A binder at this site has a mixed surface to satisfy. Aromatic rings on the target's strands offer nonpolar area to cover, but they lie among amides and charged groups that give up water at a cost unless they find new partners. How can a nanobody serve both kinds of chemistry at once?

The target is a Nudix hydrolase domain-containing protein from the Terrabacteria group: MKLLQEIKNYQPCNQQEACDRARMLDYMAHHPDYLSRENQTAHFSASIWTINKARTKTLMVYHNIYDSWSWIGGHADGIEDLRAVALRELQEETGVRHAVLVRPDIFSLEILTVDGHIKNGNYVSSHLHMNVTYLAEADENEALLVNENENQAVQWWSFEDALKVPKEPWFVTWIYKKLIEKVLVDKVQAQK

The starting nanobody is: QVQLQESGGGLVQAGGSLRLSCAASGITISRKPMAWYRQTPGKQRERIAIIFSQGSTVYVDSVKGRFTISRDDAKNTMYLQMNSLIPEDTAVYYCNLRLNNRGVIRDFWGRGTQVTVSS

This is the structural model for those sequences.
């Protein structure tokens, strides 16, 4: 299914997602380069909320640019299959090779701000990430590797601690709490 | 300017404990990532413990469960509590403070303190 149709079919769970879905759809209609970082104003990214089998822990990275614990993700860079992007980023950033998507559809969506920063000696202007998040399951005992170009650490956190360790309260309130609550609802449904 | 000063090293028997301190001056350590490194002769310096801006900690496997990194903002001092020491822990231990302002990185290092664990 094409990305546009996936976003059109997505059912927002709250006002944040309803607002951001509408803005993504409008942006895509006016900017054909929405998958490319050559659009220096806004572009798509994919993230992956990675949970253990017991659904009690999530895998996070300590990101160099954000200087905080965060979920895993990366730029689309022209690739429309954002599931593949998210799984690739998980492997590249953490070394996890055996993650399985819990389902193929978008788990959450959010528009994120990226502050101006230095990357590889070059200034990168402030911009927006139009982000979609997928839900994946992985073995918490699988060996982890840190991609030091992007991150300082990789670690599993309990859901309780995942709400305490990030530096920015907005991500906790609007993203991580949402993701955890949706996982717990999905766990009840998956028992069938 | 910014100075980091380690103390608390010394000679200890295997199974013993030591507490290292890193006193900072010229900068407030609150909400800044700080780490302990160690180096044995002929080997590269290894980060063994880090405490991040909001207090989360990460350890290498070889010290996990035995070492605890912490800080006291009122004293502007970071600590490393080392328990159940083994001869392989013998090294010079270095304090590190890293400033990361949106990708602009500056590291500050202490001069190191020797820890020797005898069997």
């Amino acid at each position: 299914m094409k990305l546009l149709q996936e976003i059109k079919n997505y059912q927002p769970c709250n006002q944040q997602e309803a607002c951001d879905r509408a803005r993504m759809l409008d942006y895509m209609a006016h900017h054909p380069d929405y998958l490319s970082r050559e659009n220096q104003t806004a572009h798509f990214s994919a993230s992956i909320w990675t949970i253990n089998k017991a659904r009690t822990k999530t895998l996070m990275v300590y990101h160099n640019i954000y200087d905080s614990w965060s979920w895993i993700g990366g730029h689309a860079d022209g690739i429309e299959d954002l599931r593949a992007v998210a799984l690739r980023e998980l492997q590249e950033e953490t070394g996890v090779r055996h993650a399985v998507l819990v389902r193929p559809d978008i788990f959450s969506l959010e528009i994120l701000t990226v502050d101006g920063h230095i990357k590889n000696g070059n200034y990168v202007s402030s911009h927006l990430h139009m982000n979609v998040t997928y839900l994946a399951e992985a073995d918490e005992n699988e060996a982890l590797l840190v991609n030091e170009n992007e991150n300082q650490a990789v670690q599993w956190w309990s859901f309780e601690d995942a709400l305490k360790v990030p530096k920015e309260p907005w991500f906790v309130t609007w993203i991580y709490k949402k993701l955890i609550e949706k996982v717990l609802v999905d766990k009840v449904q998956a028992q069938k | 300017q910014v100075q980091l000063q380690e103390s608390g090293g010394g000679l200890v028997q295997a199974g013993g404990s030591l507490r290292l301190s890193c006193a900072a001056s010229g900068i407030t350590i609150s909400r800044k990532p700080m780490a302990w490194y160690r180096q044995t002769p002929g080997k590269q310096r290894e980060r063994i413990a880090i405490i991040f801006s909001q207090g989360s900690t990460v350890y290498v496997d070889s010290v996990k469960g035995r070492f605890t990194i912490s800080r006291d903002d009122a004293k502007n001092t970071m600590y490393l509590q080392m328990n159940s020491l083994i001869p392989e822990d013998t090294a010079v231990y270095y304090c590190n403070l890293r400033l990361n302002n949106r990708g602009v990185i500056r590291d500050f290092w202490g001069r190191g303190t020797q820890v020797t664990v005898s069997s």

Numbering runs sequentially along each chain, not by an antibody scheme. The target presents Y62, D67, W69, Q152, A153, Q155 and W157 on strands, N64, I65 and K167 in loops, and V165 in a helix. Every structure and every effect on binding described here is computed, not measured. Each trial makes one mutation in the template, the best design so far.

## Trial 1: Q54G

Binder Q54, in CDR2, only grazes the target's V165 and K167. Assume Q54G is introduced: is binding predicted to drop?

No, it is predicted to rise, and Q54G enters the template. The glycine makes only faint contact with K167, but neighboring binder S53 gains a hydrogen bond to that lysine. Removing the side chain may give the loop room or flexibility to settle against the target.

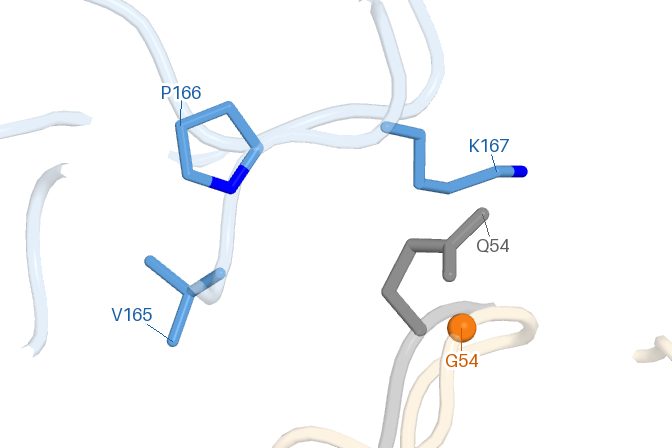
Q54G beside target V165, P166 and K167, with the old side chain gray, the new one orange and target residues blue, as in all the close-ups. These views use one predicted model apiece and draw its polar contacts as dashes; the description keeps to bonds found in a majority of the models.

## Trial 2: N100S

In CDR3, binder N100 hydrogen-bonds to the backbone of target N64. Is the predicted effect of N100S on affinity positive, negative or null?

Negative, so N100 stays. Serine makes a hydrogen bond to the same backbone, so the contacts alone do not explain the loss. Perhaps the amide's particular reach and shape suit this spot.

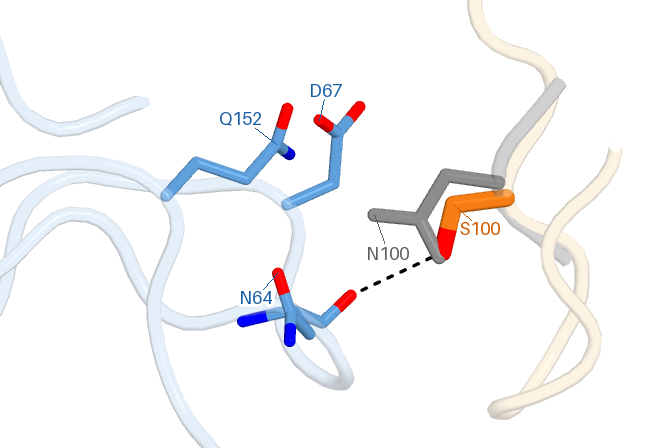
N100S with target N64, D67 and Q152.

## Trial 3: R102S

Binder R102, also in CDR3, forms a salt bridge with target D115, hydrogen-bonds to the backbone of G116 and lies against H117. What is R102S likely to do to binding?

It is predicted to enhance it, and the template takes up R102S. Serine gives up those contacts and merely brushes target I118, so the gain has no obvious source. One possibility is that immobilizing and desolvating a long, charged side chain costs more than its interactions repay.

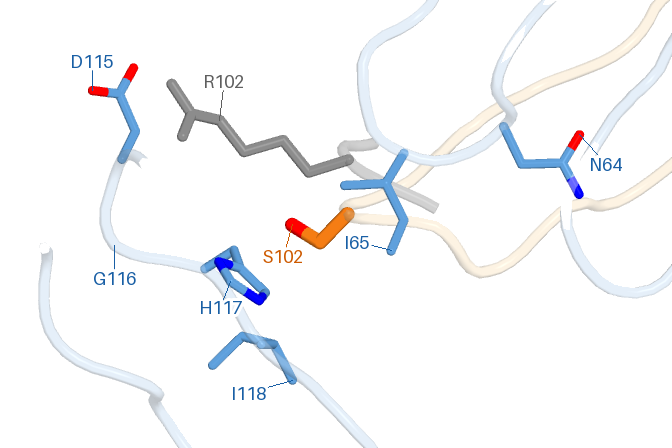
R102S with target N64, I65 and the stretch from D115 to I118.

## Trial 4: S53R

The binder's S53, in CDR2, hydrogen-bonds to target Y62, D67 and K167. With S53R, is modelled binding tightened or loosened?

Seemingly neither, and the template keeps serine. Arginine forms a salt bridge with D67 and rests against K167. This looks like an even exchange of the hydroxyl's hydrogen bonds for a charge pair.

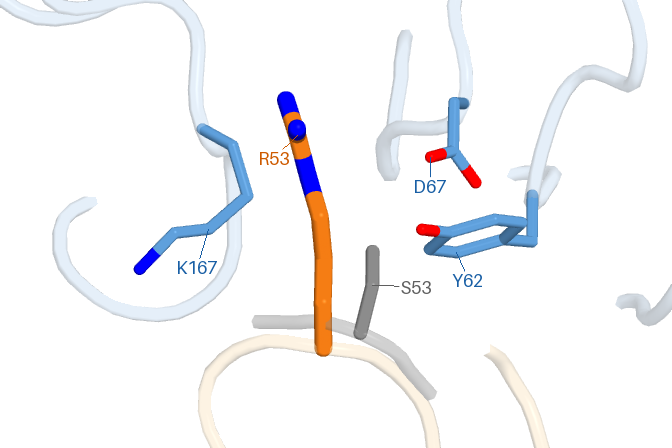
S53R among target Y62, D67 and K167.

## Trial 5: V58I

Binder V58, in CDR2, sits against the ring of target W69. For the V58I variant, which way does predicted binding move?

Steeply downward, so valine remains. Isoleucine lies against target Q155 instead. Binder F52 loses its packing with Q152, and S53 loses its bonds to Y62 and D67. New contacts from binder R31, P33 and R98 to target K167, Y62 and N64, respectively, do not compensate. Such widespread change suggests that one extra carbon is enough to shift the whole binder.

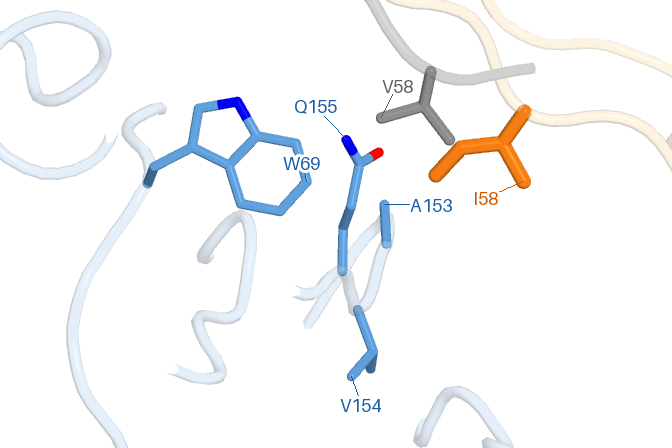
V58I near target W69, A153, V154 and Q155.

## Trial 6: S56D

Binder S56, another CDR2 residue, hydrogen-bonds to target W69 and nestles against V165. Suppose it becomes aspartate: is binding predicted to drop?

Yes, sharply, and the mutation is discarded. The variant has no reliable placement on the target, so its contacts cannot be read. A carboxylate is expensive to strip of water, and these largely nonpolar neighbors probably offer too little in return.

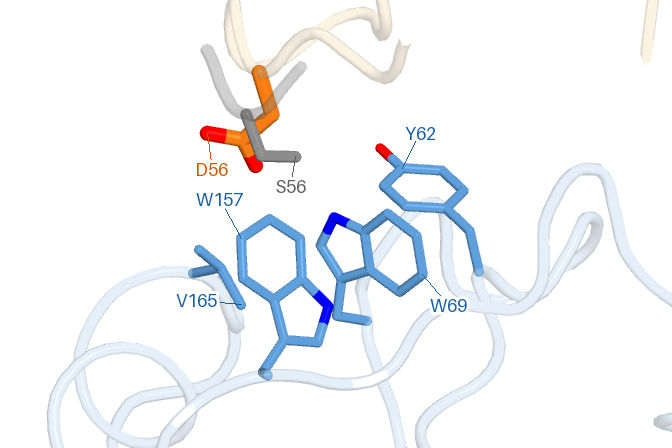
S56D with target Y62, W69, W157 and V165.

## Trial 7: F52H

The ring of binder F52, in CDR2, packs against target Y62, W69, Q152 and A153. Is the computed effect of F52H on affinity positive, negative or null?

Strongly negative, and F52 is kept. The model no longer settles on a trustworthy complex. Histidine is aromatic, but it is smaller and more polar, and it probably cannot replace the phenyl ring's nonpolar fit.

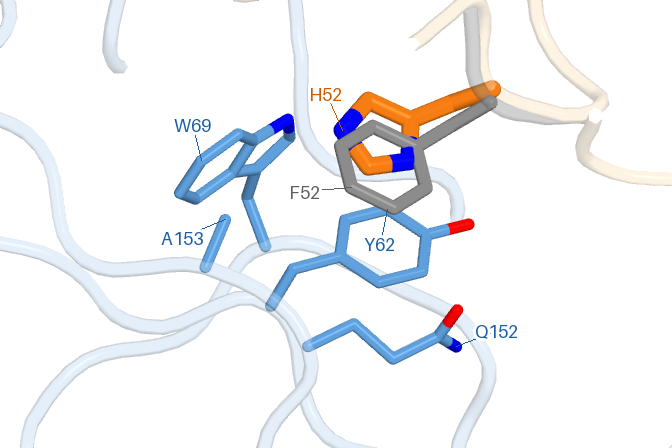
F52H laid onto the template's pose, with target Y62, W69, Q152 and A153.

## Trial 8: F52R

Arginine can stack on aromatic rings like those of target Y62 and W69, which binder F52 touches along with Q152 and A153. What is F52R likely to do to binding?

It is predicted to diminish it greatly, leaving the template unchanged. No dependable pose emerges. Any attraction between cation and ring is presumably outweighed by burying a charge and losing a rigid, well-fitted group.

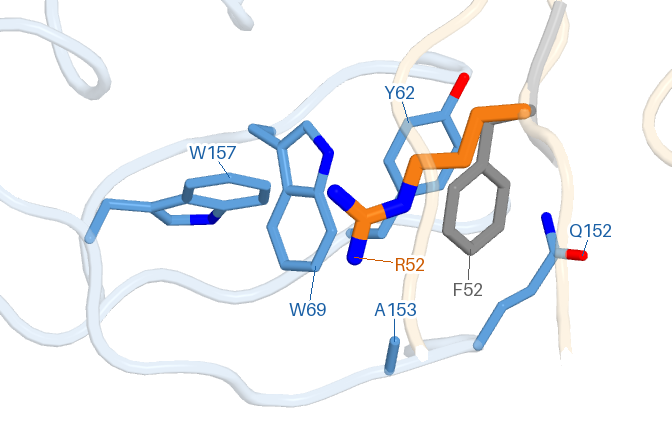
F52R laid onto the template's pose, with target Y62, W69, Q152, A153 and W157.

## Trial 9: F52W

Tryptophan offers a broader ring to the same target residues that binder F52 contacts: Y62, W69, Q152 and A153. With F52W, is predicted binding tightened or loosened?

Much loosened, by the look of it, so phenylalanine stays. The binder's position is again too uncertain to interpret. The indole may be too large for the space, which would mean that shape matters here as well as nonpolar character.

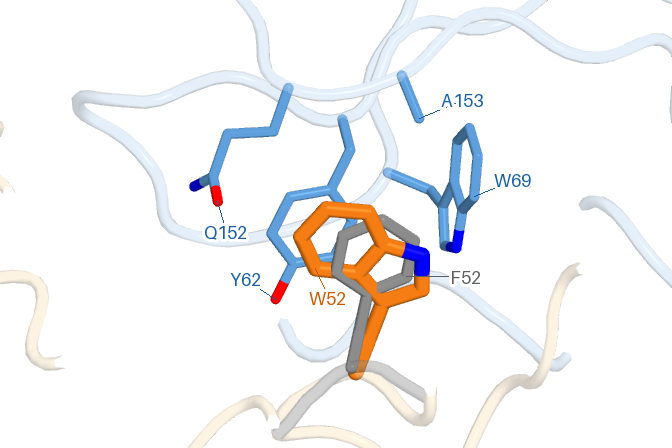
F52W with target Y62, W69, Q152 and A153.

## Trial 10: P33S

Binder P33, in CDR1, makes only glancing contact with target D67 and Q152. In which direction does P33S move computed binding?

Upward, and P33S joins Q54G and R102S in the template. Serine just skims D67, while binder S53 loses its bond to target Y62 and binder I105 loses its packing against N64. The contacts do not account for the improvement. Releasing proline's constraint on the backbone may let the binder sit more comfortably.

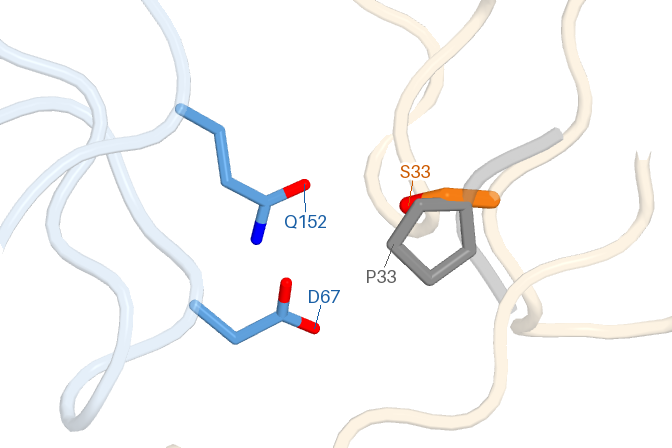
P33S beside target D67 and Q152.

## Trial 11: S53R

In the current template, binder S53 hydrogen-bonds to target D67 and K167. Assume S53R is introduced in this setting: is binding predicted to drop?

No, it is predicted to stay about level, and serine is retained. Arginine concentrates on D67, packing against it, forming a salt bridge and hydrogen-bonding to its backbone. That seems to offset the lost bond to K167 without adding a net benefit.

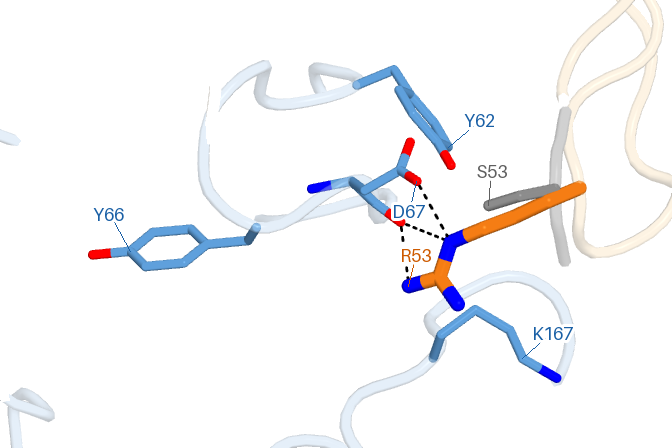
S53R with target Y62, Y66, D67 and K167.

## Trial 12: S53Y

Tyrosine carries a hydroxyl, like the one that binder S53 offers to target D67 and K167. Is the predicted effect of S53Y positive, negative or null?

Negative, so the template stands. Tyrosine leans on K167 but makes neither hydrogen bond, probably because its hydroxyl is held too far out. Serine and arginine both engage D67, which suggests that a polar partner for this aspartate is what matters.

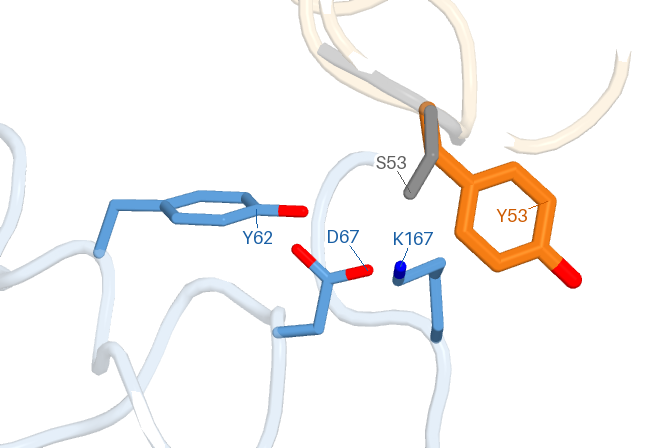
S53Y near target Y62, D67 and K167.

## Trial 13: G103T

Binder G103, in CDR3, lightly touches target N64 and I65. What is G103T likely to do to binding?

It is expected to diminish it severely, and glycine stays. Threonine has only a faint contact with target I118, which hints that the loop has moved. A branched side chain may forbid a backbone shape or a close approach that glycine allows.

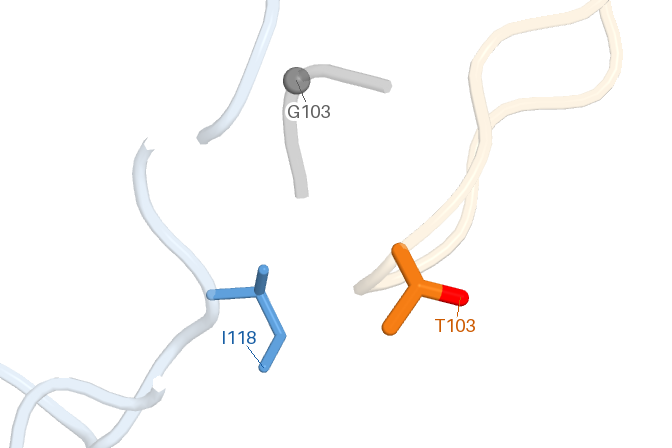
G103T near target I118, with the template binder laid onto the variant's pose.

## Trial 14: F52Y

Tyrosine adds just a hydroxyl to binder F52, the ring that meets target Y62, W69, Q152 and A153. With F52Y, is modelled binding tightened or loosened?

Greatly loosened, so F52 remains. Tyrosine still packs against Y62 and W69 but no longer against Q152 and A153, and binder framework residue R47 loses its hydrogen bond to the Q152 backbone. Binder S53 regains its bond to Y62 and V58 reaches W157, without making up the loss. Together with the other replacements, this points to a space closely matched to an unadorned phenyl ring.

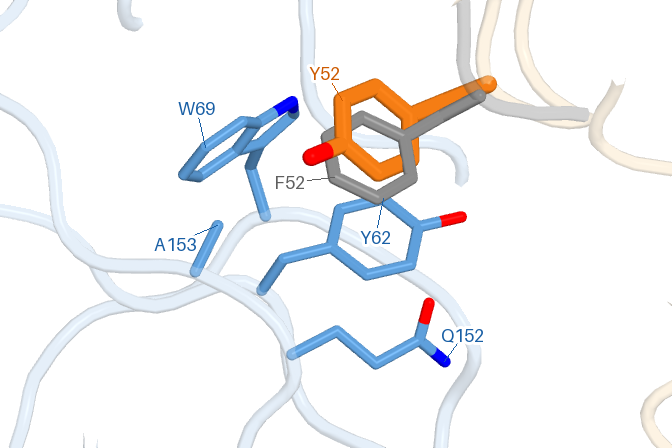
F52Y with target Y62, W69, Q152 and A153.

## Trial 15: N100R

Binder N100 still hydrogen-bonds to the backbone of target N64. For the N100R variant, which way does predicted binding go?

Downward, and asparagine is kept. Arginine preserves the hydrogen bond and adds packing against N64, so the contacts again give no explanation. With both a shorter and a longer residue faring worse, asparagine may simply make this bond with the least strain.

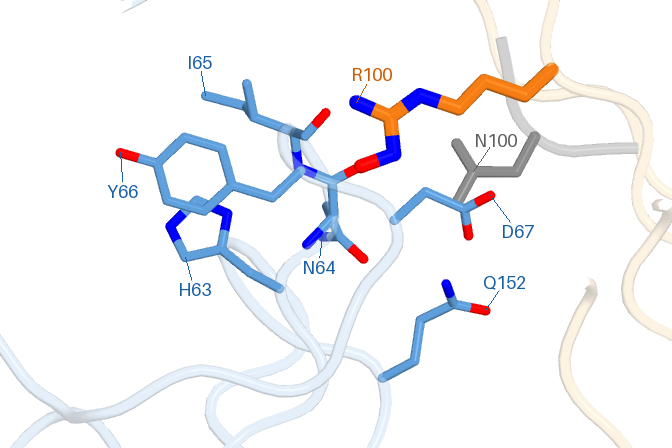
N100R with the target stretch from H63 to D67, and Q152.

## Trial 16: G54Q

Binder G54 makes only slight contact with target K167. Suppose glutamine returns here, now alongside S33 and S102: is binding predicted to drop?

Yes, and the template keeps glycine. Glutamine packs against target Y62 and K167 and hydrogen-bonds to the V165 backbone, while binder S53 recovers its bond to Y62. Despite these additions, glycine is favored in both settings, perhaps because loop geometry outweighs the extra contacts.

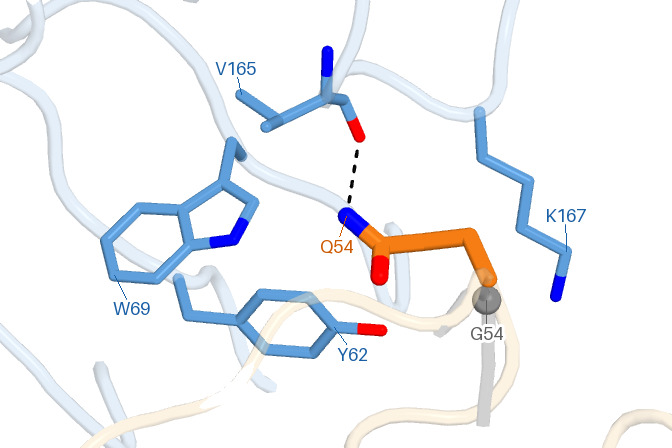
G54Q among target Y62, W69, V165 and K167.

## Trial 17: G55D

Binder G55, in CDR2, has no consistent contact with the target. Is the computed effect of G55D on affinity positive, negative or null?

Essentially null, and the mutation is not carried forward. Aspartate finds no steady partner either. Its charge probably stays in water, unlike one placed next door at position 56.

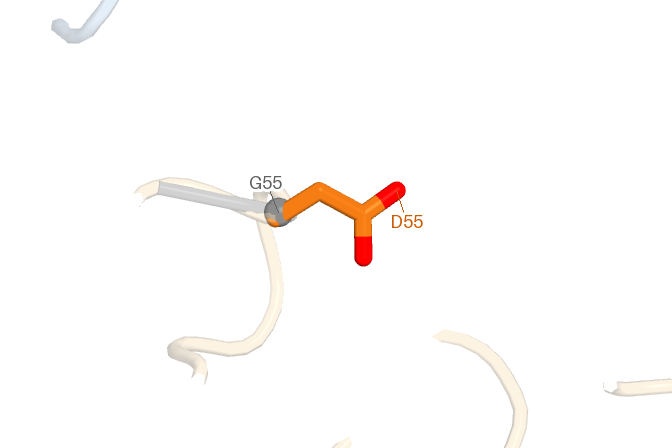
G55D, with no target residue close enough to be drawn.

## What this target wants

The best design combines P33S, Q54G and R102S, and it is predicted to bind far better than the start, with a confidently modelled interface: QVQLQESGGGLVQAGGSLRLSCAASGITISRKSMAWYRQTPGKQRERIAIIFSGGSTVYVDSVKGRFTISRDDAKNTMYLQMNSLIPEDTAVYYCNLRLNNSGVIRDFWGRGTQVTVSS

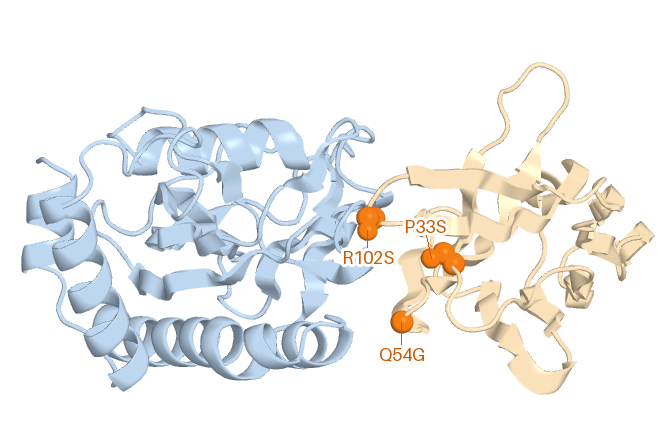
The final complex, with the target pale blue, the binder pale orange and the side chains that differ from the start as orange spheres.

The predictions favor an interface centered on CDR2. Binder position 52 wants phenylalanine against target Y62, W69, Q152 and A153, and position 58 wants valine against W69. Position 56 suits a small, neutral serine that hydrogen-bonds to W69 and fits against W157 and V165. Position 53 needs a polar partner for D67: serine, which also reaches K167, or arginine with no clear gain.

Around this center, the favored design has binder N100 bonded to the backbone of target N64, R47 to the backbone of Q152, and R98 to Q152 as well, though neither arginine is tested by mutation. The predictions also prefer small residues nearby, with glycine at 54 and 103 and serine at 33 and 102.

They argue against larger or more polar replacements for F52, extra bulk at 53 that abandons D67, a longer side chain at 58, a negative charge at 56, and serine or arginine at 100. Added contacts alone are a poor guide here, since the modelled gains all come from smaller side chains that leave the aromatic center in place.